# Nanobody edits against a DUF2325 domain-containing protein

Target, a DUF2325 domain-containing protein from Thermodesulfobacteriota: MGKSVLVVGGLDRLASRYEETVCASKCRFYHHCGDCNGGKRKLYRLVERADVIFCPIDITSHTACVLIKKRCKKQGKPFFFLRSSSLSLFKKALNKWLEKQGGSHEALILRA

Starting nanobody, numbered sequentially along the chain: EVQLVESGGGLVQAGGSLRLSCVASGISLDLFFIAWYRQPPGNERDWVATISVSGTENADSVKGRFTVSRDNAKNTLYLQMNSLEPEDTATYYCWDLVRDIWGQGTLVTVSS

This is the structural model for those sequences.
Amino acid sequence: MGKSVLVVGGLDRLASRYEETVCASKCRFYHHCGDCNGGKRKLYRLVERADVIFCPIDITSHTACVLIKKRCKKQGKPFFFLRSSSLSLFKKALNKWLEKQGGSHEALILRA
Amino acid sequence: EVQLVESGGGLVQAGGSLRLSCVASGISLDLFFIAWYRQPPGNERDWVATISVSGTENADSVKGRFTVSRDNAKNTLYLQMNSLEPEDTATYYCWDLVRDIWGQGTLVTVSS
């Protein structure tokens, strides 16, 4: 795989579990807490490096979600808002996105 | 199919109170992230307040004066506005972040 995955939000104790999930899929994990009081520059650099962005809206500020949406649309980057920060929802969303990107699912690519 | 309809706007004197409603149709409110915005005359739309699973977020300009609540059974989001000032004069909108859908707006005018 080799994809870079950015998660935005206050993961707290969930951060290591998110990292484990992403690394188990042979992806690189990046995280931003969603605090942009010191500026947007770090967030935008991470968005630039990422192949996909996930924002669990129950732990991500409204301002951060809006910034992510605007930046990802401008750069054509896939991004997903998740209704909650549950690990099972994140695993499901990540795996579904990876299936669309990976060569191991060529039959799905031919439909698109 | 999906609509957001704001109501409750009107003319109010400075120091007064007003409650706005945003009724969602075609979607269940508990499945979406909806926020209040406002557009003062001649200006861009500014974020006002959001309710999320972890609590509420308010713009600094309305902190302590405005309160967001929701009633999922009625599919309605509320904005309670207290201690209104002439600078609060604007058209107020609700916005579905996920679907990028705006309501038509409801005008609030605060006279001195």
């Amino acid at each position: 795989m080799g994809k870079s995955v950015l998660v935005v939000g206050g993961l707290d104790r969930l951060a290591s579990r998110y990292e484990e999930t992403v690394c188990a899929s042979k992806c690189r994990f990046y995280h931003h807490c969603g605090d942009c009081n010191g500026g947007k520059r770090k967030l935008y650099r991470l968005v630039e490096r990422a192949d996909v962005i996930f924002c669990p809206i129950d732990i991500t500020s409204h301002t951060a979600c809006v910034l992510i949406k605007k930046r990802c649309k401008k750069q054509g980057k896939p991004f997903f808002f998740l209704r909650s920060s549950s690990l099972s929802l994140f695993k499901k969303a990540l795996n579904k996105w990876l299936e669309k990107q990976g060569g191991s699912h060529e039959a799905l690519i031919l439909r698109a | 199919e999906v609509q957001l309809v704001e109501s409750g706007g009107g003319l109010v004197q400075a120091g007064g109170s007003l409650r706005l409603s945003c009724v969602a149709s075609g979607i269940s409110l508990d499945l979406f992230f909806i926020a209040w915005y406002r557009q003062p005359p001649g200006n861009e739309r500014d974020w006002v307040a959001t309710i999320s699973v972890s609590g509420t977020e308010n713009a600094d300009s309305v902190k302590g004066r405005f309160t967001v609540s929701r009633d999922n059974a009625k599919n309605t989001l509320y904005l309670q506005m207290n201690s209104l000032e002439p600078e609060d004069t604007a058209t107020y909108y609700c916005w579905d972040l996920v679907r990028d859908i705006w309501g038509q707006g409801t005008l609030v005018t605060v006279s001195s």

Every structure and binding outcome here was computed, and none was measured.

## Val98 to Glu and Asp100 to Trp

These CDR3 edits made the modelled interaction much weaker. The binder's Val98 had rested against target Phe81, while Asp100 formed salt bridges with target Lys69 and Lys73. The variant could not be placed reliably, perhaps because it put a charge beside an aromatic ring and removed one from beside the lysines.

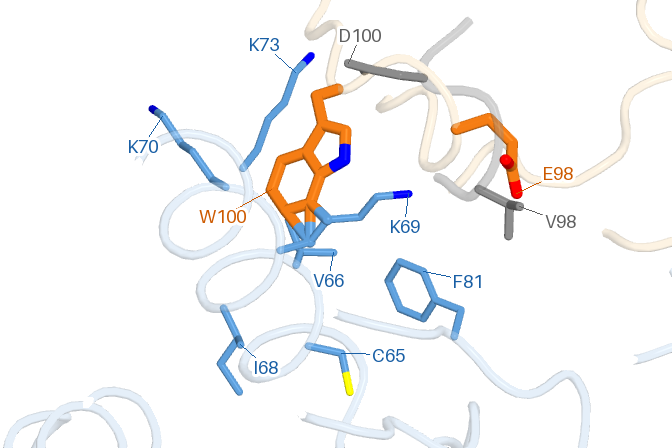
Val98 to Glu and Asp100 to Trp near target Lys69, Lys73 and Phe81, with old side chains gray, new ones orange and target residues blue. Dashes in these pictures mark polar contacts in a single prediction; the discussion ignores those that don't recur across predictions.

## Leu31 to Ser and Phe33 to Pro

Predicted affinity fell with this CDR1 pair. Leu31 had made no consistent contact, but Phe33 had leaned on target Ile57. No dependable pose emerged. Proline lacks the ring's reach and constrains the backbone, either of which could have mattered.

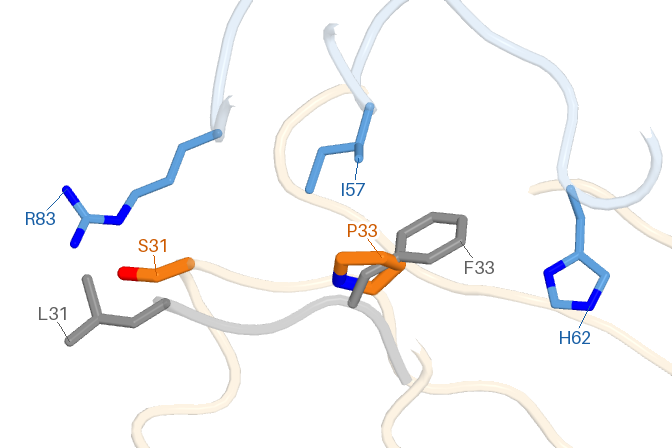
Leu31 to Ser and Phe33 to Pro, with target Ile57, His62 and Arg83.

## Thr50 to Asn and Asp100 to Gln

The combination was predicted to be very damaging. Thr50 in CDR2 had sat against target His62, and the new binding mode was uncertain. Asparagine changed the shape offered to that histidine, while neutral glutamine could not replace the salt bridges of Asp100.

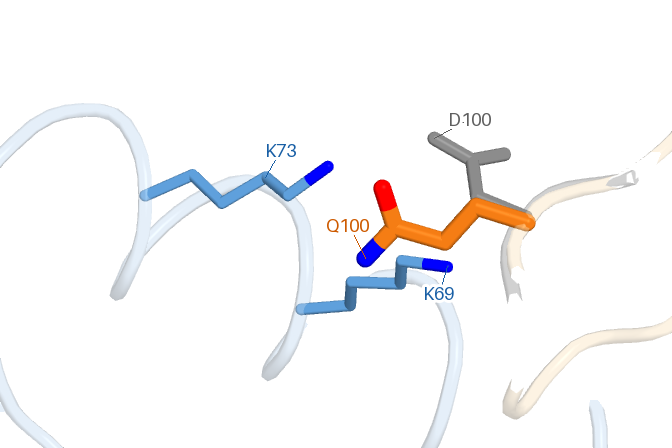
Asp100 to Gln, overlaid on the earlier pose beside target Lys69 and Lys73.

## Ser54 to Gly and Glu57 to Asn

The modelled interaction weakened sharply after these CDR2 edits. Ser54 had hydrogen-bonded to the backbone of target Asp58. The binder's Glu57 had touched target Ser61 and His62 and hydrogen-bonded to the latter's backbone. The model found no convincing placement, possibly because the shortened side chains no longer supplied these bonds.

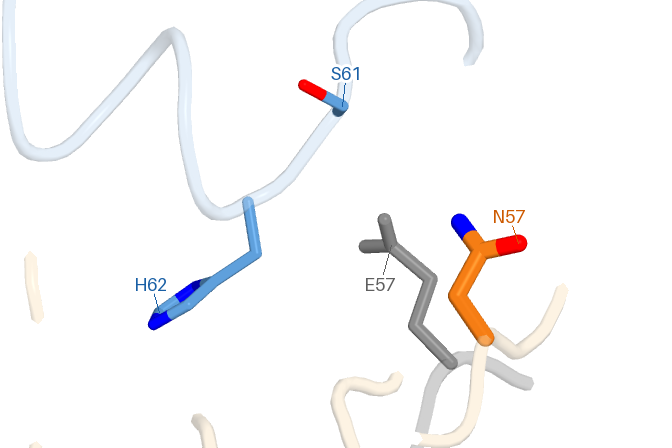
Binder Glu57 to Asn, with target Ser61 and His62.

## Phe33 to Tyr and Val98 to Ile

Predicted affinity rose, and this variant replaced the starting sequence as the working design. Tyr33 kept the contact with target Ile57 and also reached His62, gaining a hydrogen bond there. Ile98 gave up target Phe81 and only grazed Lys69. Elsewhere, binder Trp47 gained a hydrogen bond to His62, while Trp95 lost contact with it and Asp100 lost its Lys69 salt bridge. Adding a hydroxyl while preserving the ring plausibly explained the gain, though neither edit was tested alone.

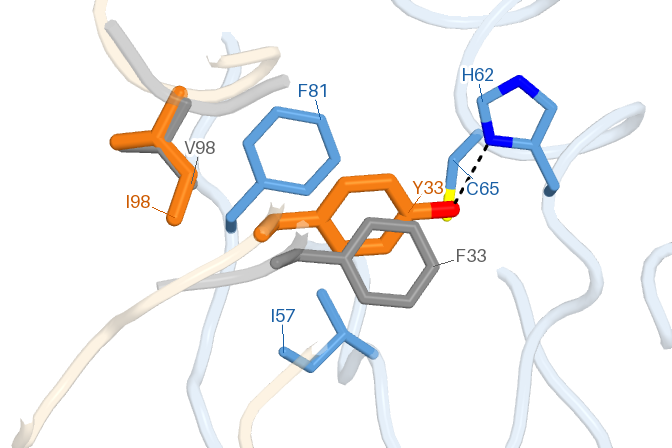
Phe33 to Tyr and Val98 to Ile, with target Ile57, His62, Cys65 and Phe81.

## Phe32 to Tyr and Leu97 to Phe

This pair was predicted to be advantageous and was carried into the working design. In CDR3, Phe97 kept leucine's contacts with target Cys65, Val66, Lys69 and Phe81, including a backbone hydrogen bond to Lys69. The larger ring may have filled this mostly nonpolar patch better. In CDR1, Tyr32 lost a marginal contact with target Ile57. Binder Trp95 regained His62, whereas Trp47 lost its hydrogen bond and Asp100 its remaining salt bridge, suggesting that the lysine salt bridges were dispensable.

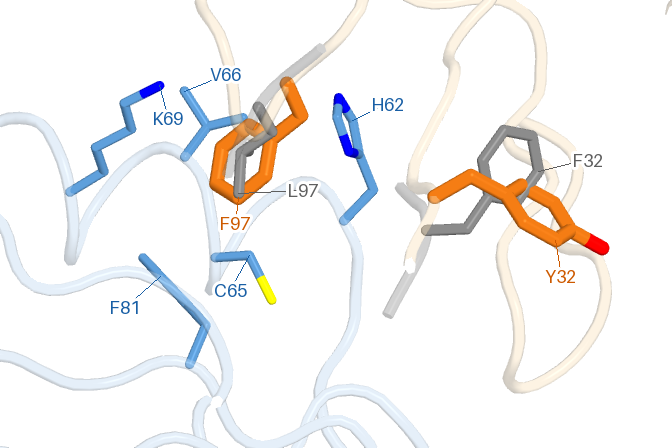
Phe32 to Tyr and Leu97 to Phe, with target Cys65, Val66, Lys69 and Phe81.

## Thr50 to Val and Phe97 to Tyr

A steep fall in predicted affinity followed, and no reliable pose was found. Thr50 had by then formed a hydrogen bond to target His62, which valine's side chain could not make. Tyrosine also brought a hydroxyl to the patch occupied by Phe97, where it may have lacked room or a partner.

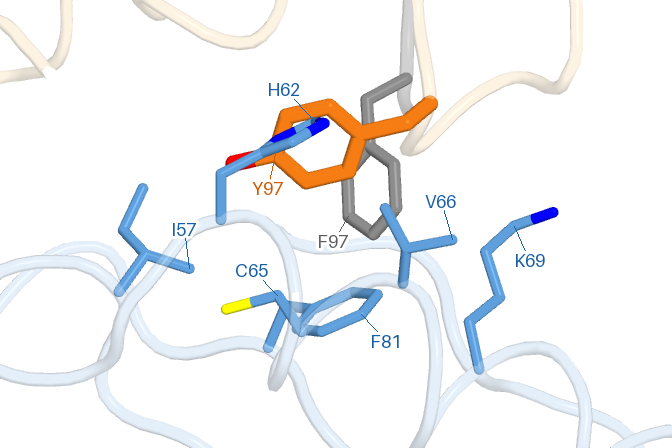
Phe97 to Tyr, with target His62, Cys65, Val66 and Phe81.

## Tyr33 to Thr and Ser54 to Lys

The modelled interaction became far weaker, and the binder shifted on the target. Thr33 only brushed target Ile57 and lost the tyrosine's hold on His62. Lys54 met target Ile59 instead of Ile57 and Asp58. Binder Asp30 gained a salt bridge to target Arg83, but Thr50 lost its His62 hydrogen bond and Phe97 left Val66. The new contacts apparently did not compensate for disturbing the center of the interface.

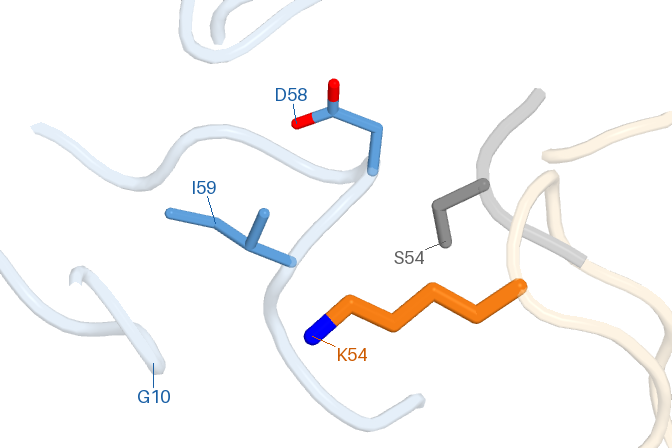
Ser54 to Lys near target Gly10, Asp58 and Ile59, with the old binder overlaid on the new pose.

## Ser54 to Gly and Phe97 to Tyr

Together these edits were predicted to be highly damaging, and they left the pose unresolved. Glycine removed the side chain that had lain against target Ile57 and Asp58, while tyrosine again added polarity at the Phe81 patch. Both edits had appeared in earlier setbacks with other partners, so either could have been responsible.

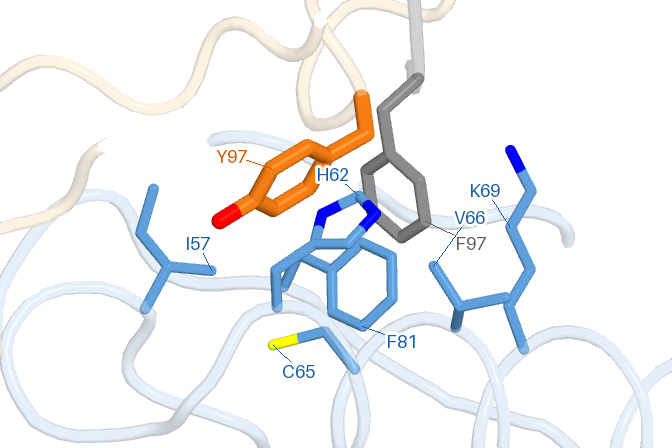
Phe97 to Tyr among target Cys65, Val66, Lys69 and Phe81.

## Tyr33 to Asn and Phe97 to Glu

Predicted affinity dropped heavily. The binder lost both the ring spanning target Ile57 and His62 and the ring beside Phe81, and it had no credible placement. Asparagine was probably too short, and glutamate probably ill-suited to a largely nonpolar surface despite the nearby target Lys69.

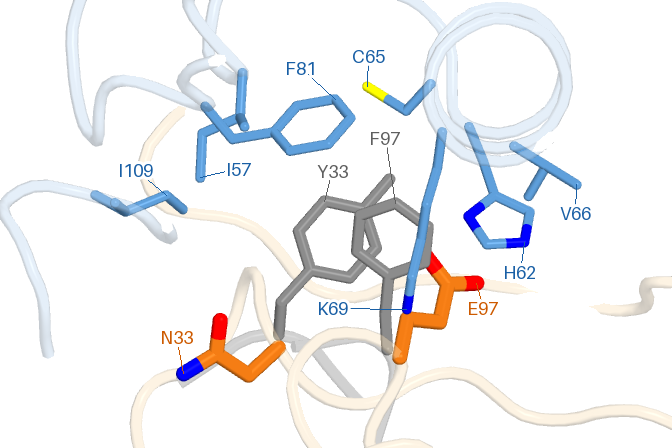
Tyr33 to Asn and Phe97 to Glu, overlaid on the earlier pose with target Ile57, His62 and Phe81.

## Tyr33 to Leu and Trp95 to Glu

Here the modelled interaction was much weaker, with no settled pose. Trp95 in CDR3 had covered target His62 and Val66, and glutamate replaced that broad surface with a charge. Leucine remained hydrophobic but could not supply Tyr33's hydrogen bond. Stripping two aromatic neighbors from His62 was a likely cause.

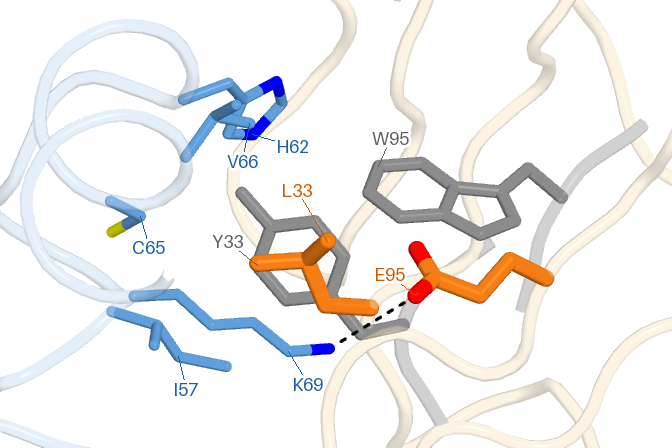
Tyr33 to Leu and Trp95 to Glu, with target Ile57, His62 and Val66.

## Leu31 to Ala and Phe97 to Gly

Shrinking both residues was predicted to be severely damaging. In the working design, Leu31 touched target Ile109 and Ala112, near the chain's end. The variant's position was uncertain, but glycine would have left the Phe81 patch uncovered and may have loosened CDR3.

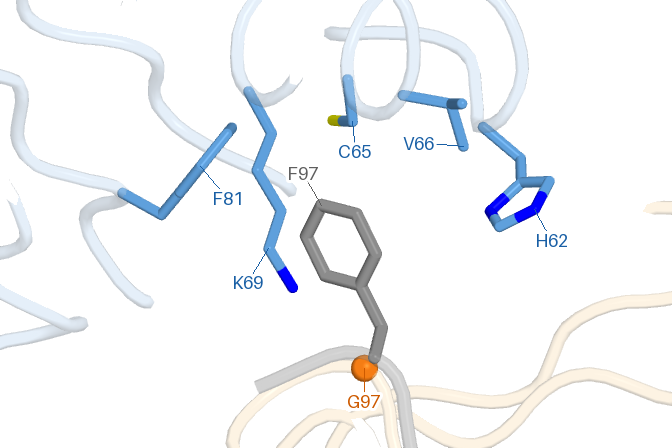
Phe97 to Gly, overlaid on the earlier pose with target Cys65, Val66, Lys69 and Phe81.

## Tyr33 to Gln and Phe97 to Glu

Again predicted affinity fell a long way, and no trustworthy pose appeared. Glutamine offered more reach toward target His62 than asparagine, but still no ring to lay against Ile57. With Glu97 present in both designs, the cost at binder position 33 could not be separated out.

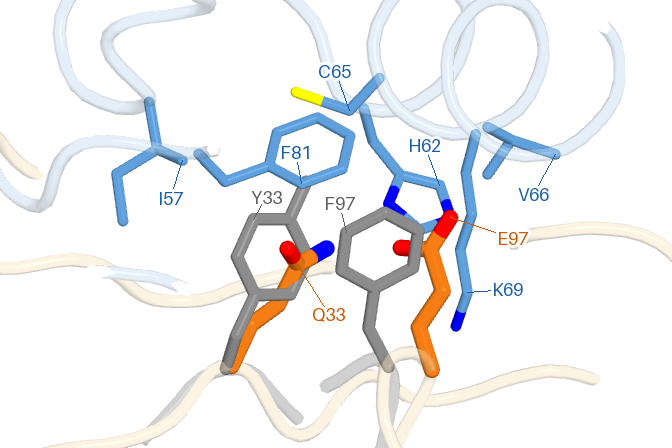
Tyr33 to Gln and Phe97 to Glu, overlaid on the earlier pose with target Ile57, His62 and Phe81.

## Ile98 to Phe and Asp100 to Tyr

These CDR3 edits greatly weakened the modelled interaction. Ile98 had come to rest on target Ile109, while Asp100 only skimmed Lys69 and Lys73. Such modest contacts did not explain why the binder could no longer be placed, although two added rings might have crowded or reshaped the loop.

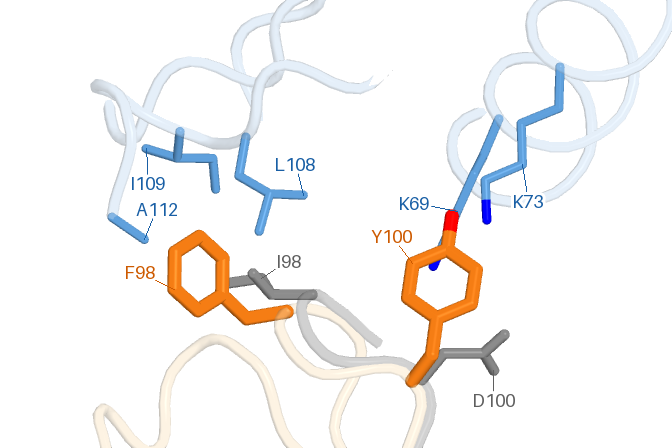
Ile98 to Phe and Asp100 to Tyr, overlaid on the earlier pose with target Lys69, Lys73 and Ile109.

## Leu31 to Trp and Phe97 to Ser

The predicted damage was large, and the binding mode was unclear. Serine was probably too small and polar to replace Phe97 against target Val66 and Phe81. Tryptophan, in place of the leucine beside target Ile109, either failed to compensate or added a cost of its own.

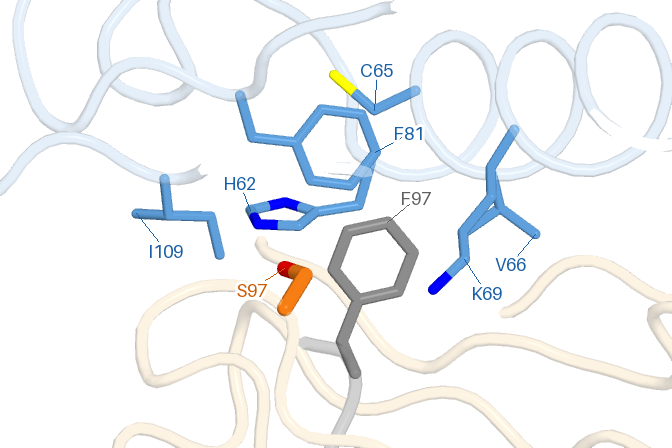
Phe97 to Ser, with target Cys65, Val66, Lys69 and Phe81.

## Leu31 to Gln and Ser52 to Asn

The modelled interaction grew stronger, making this the working design. In CDR2, Asn52 settled against target Ile57, which serine had only just reached, and binder Tyr33 extended its contacts to target Cys65. Gln31 traded leucine's hold on target Ile109 and Ala112 for glancing contacts with Ile109, Leu110 and Arg111. Closer packing around Ile57 may have helped, as may a polar residue at the interface edge.

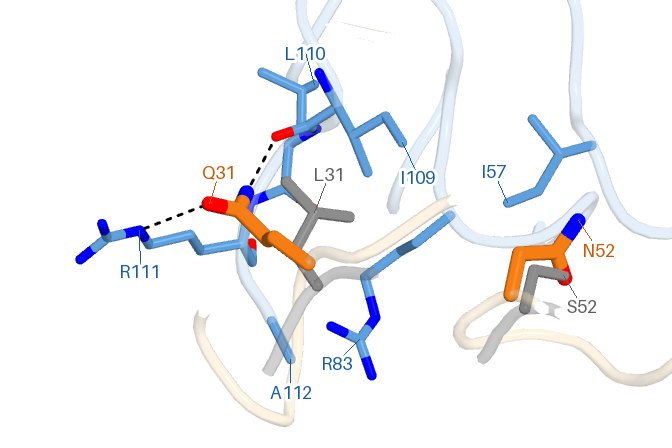
Leu31 to Gln and Ser52 to Asn, with target Ile57, Ile109, Leu110 and Arg111.

## Asp30 to Glu and Ser54 to Lys

Predicted affinity fell markedly. In CDR1, Asp30 had made a backbone hydrogen bond to target Arg83, whereas Glu30 made no lasting contact. Lys54 still touched target Asp58 but lost Ile57, and showed no salt bridge despite its complementary charge. As with the earlier lysine edit, a long side chain seemed a poor fit here.

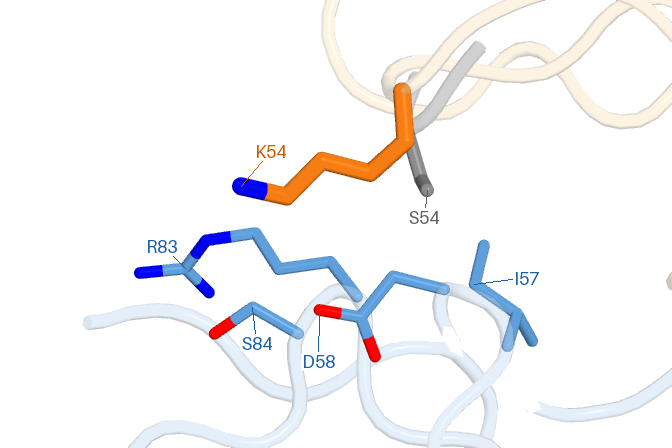
Ser54 to Lys, with target Ile57, Asp58 and Arg83.

## What the target wants from a binder

The best design carried Leu31 to Gln, Phe32 to Tyr, Phe33 to Tyr, Ser52 to Asn, Leu97 to Phe and Val98 to Ile. Its interface was modelled with confidence, and its predicted affinity was far above that of the starting nanobody.

Final sequence: EVQLVESGGGLVQAGGSLRLSCVASGISLDQYYIAWYRQPPGNERDWVATINVSGTENADSVKGRFTVSRDNAKNTLYLQMNSLEPEDTATYYCWDFIRDIWGQGTLVTVSS

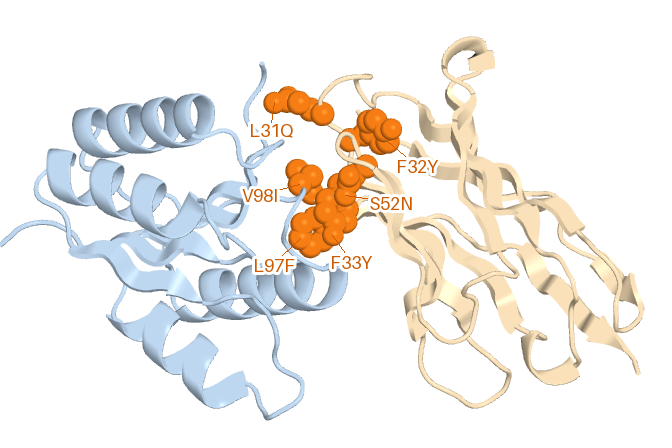
The whole final complex, with the target pale blue, the binder pale orange and side chains that differ from the start as orange spheres.

The predictions favored surrounding target His62 with rings and hydrogen-bonding groups. Binder Tyr33, Thr50 and framework Tyr37 hydrogen-bonded to it, Glu57 bonded to its backbone, and Trp95 and framework Trp47 lay against it. They also favored a large nonpolar side chain, preferably phenylalanine, at binder position 97, covering target Cys65, Val66, Lys69 and Phe81. Compact polar residues, Asn52 and Ser54, suited the target loop at Ile57 and Asp58. At the edges, the preferred design kept Asp30 by target Arg83 and Ile98 on target Ile109, and did without salt bridges to Lys69 and Lys73.

The predictions argued against losing the ring at binder position 33 or 95, putting glycine or a polar group at 97, using glycine or lysine at 54, replacing Thr50, or adding aromatic bulk at 98 and 100. Because all edits came in pairs, these preferences were inferred from combinations rather than isolated one position at a time.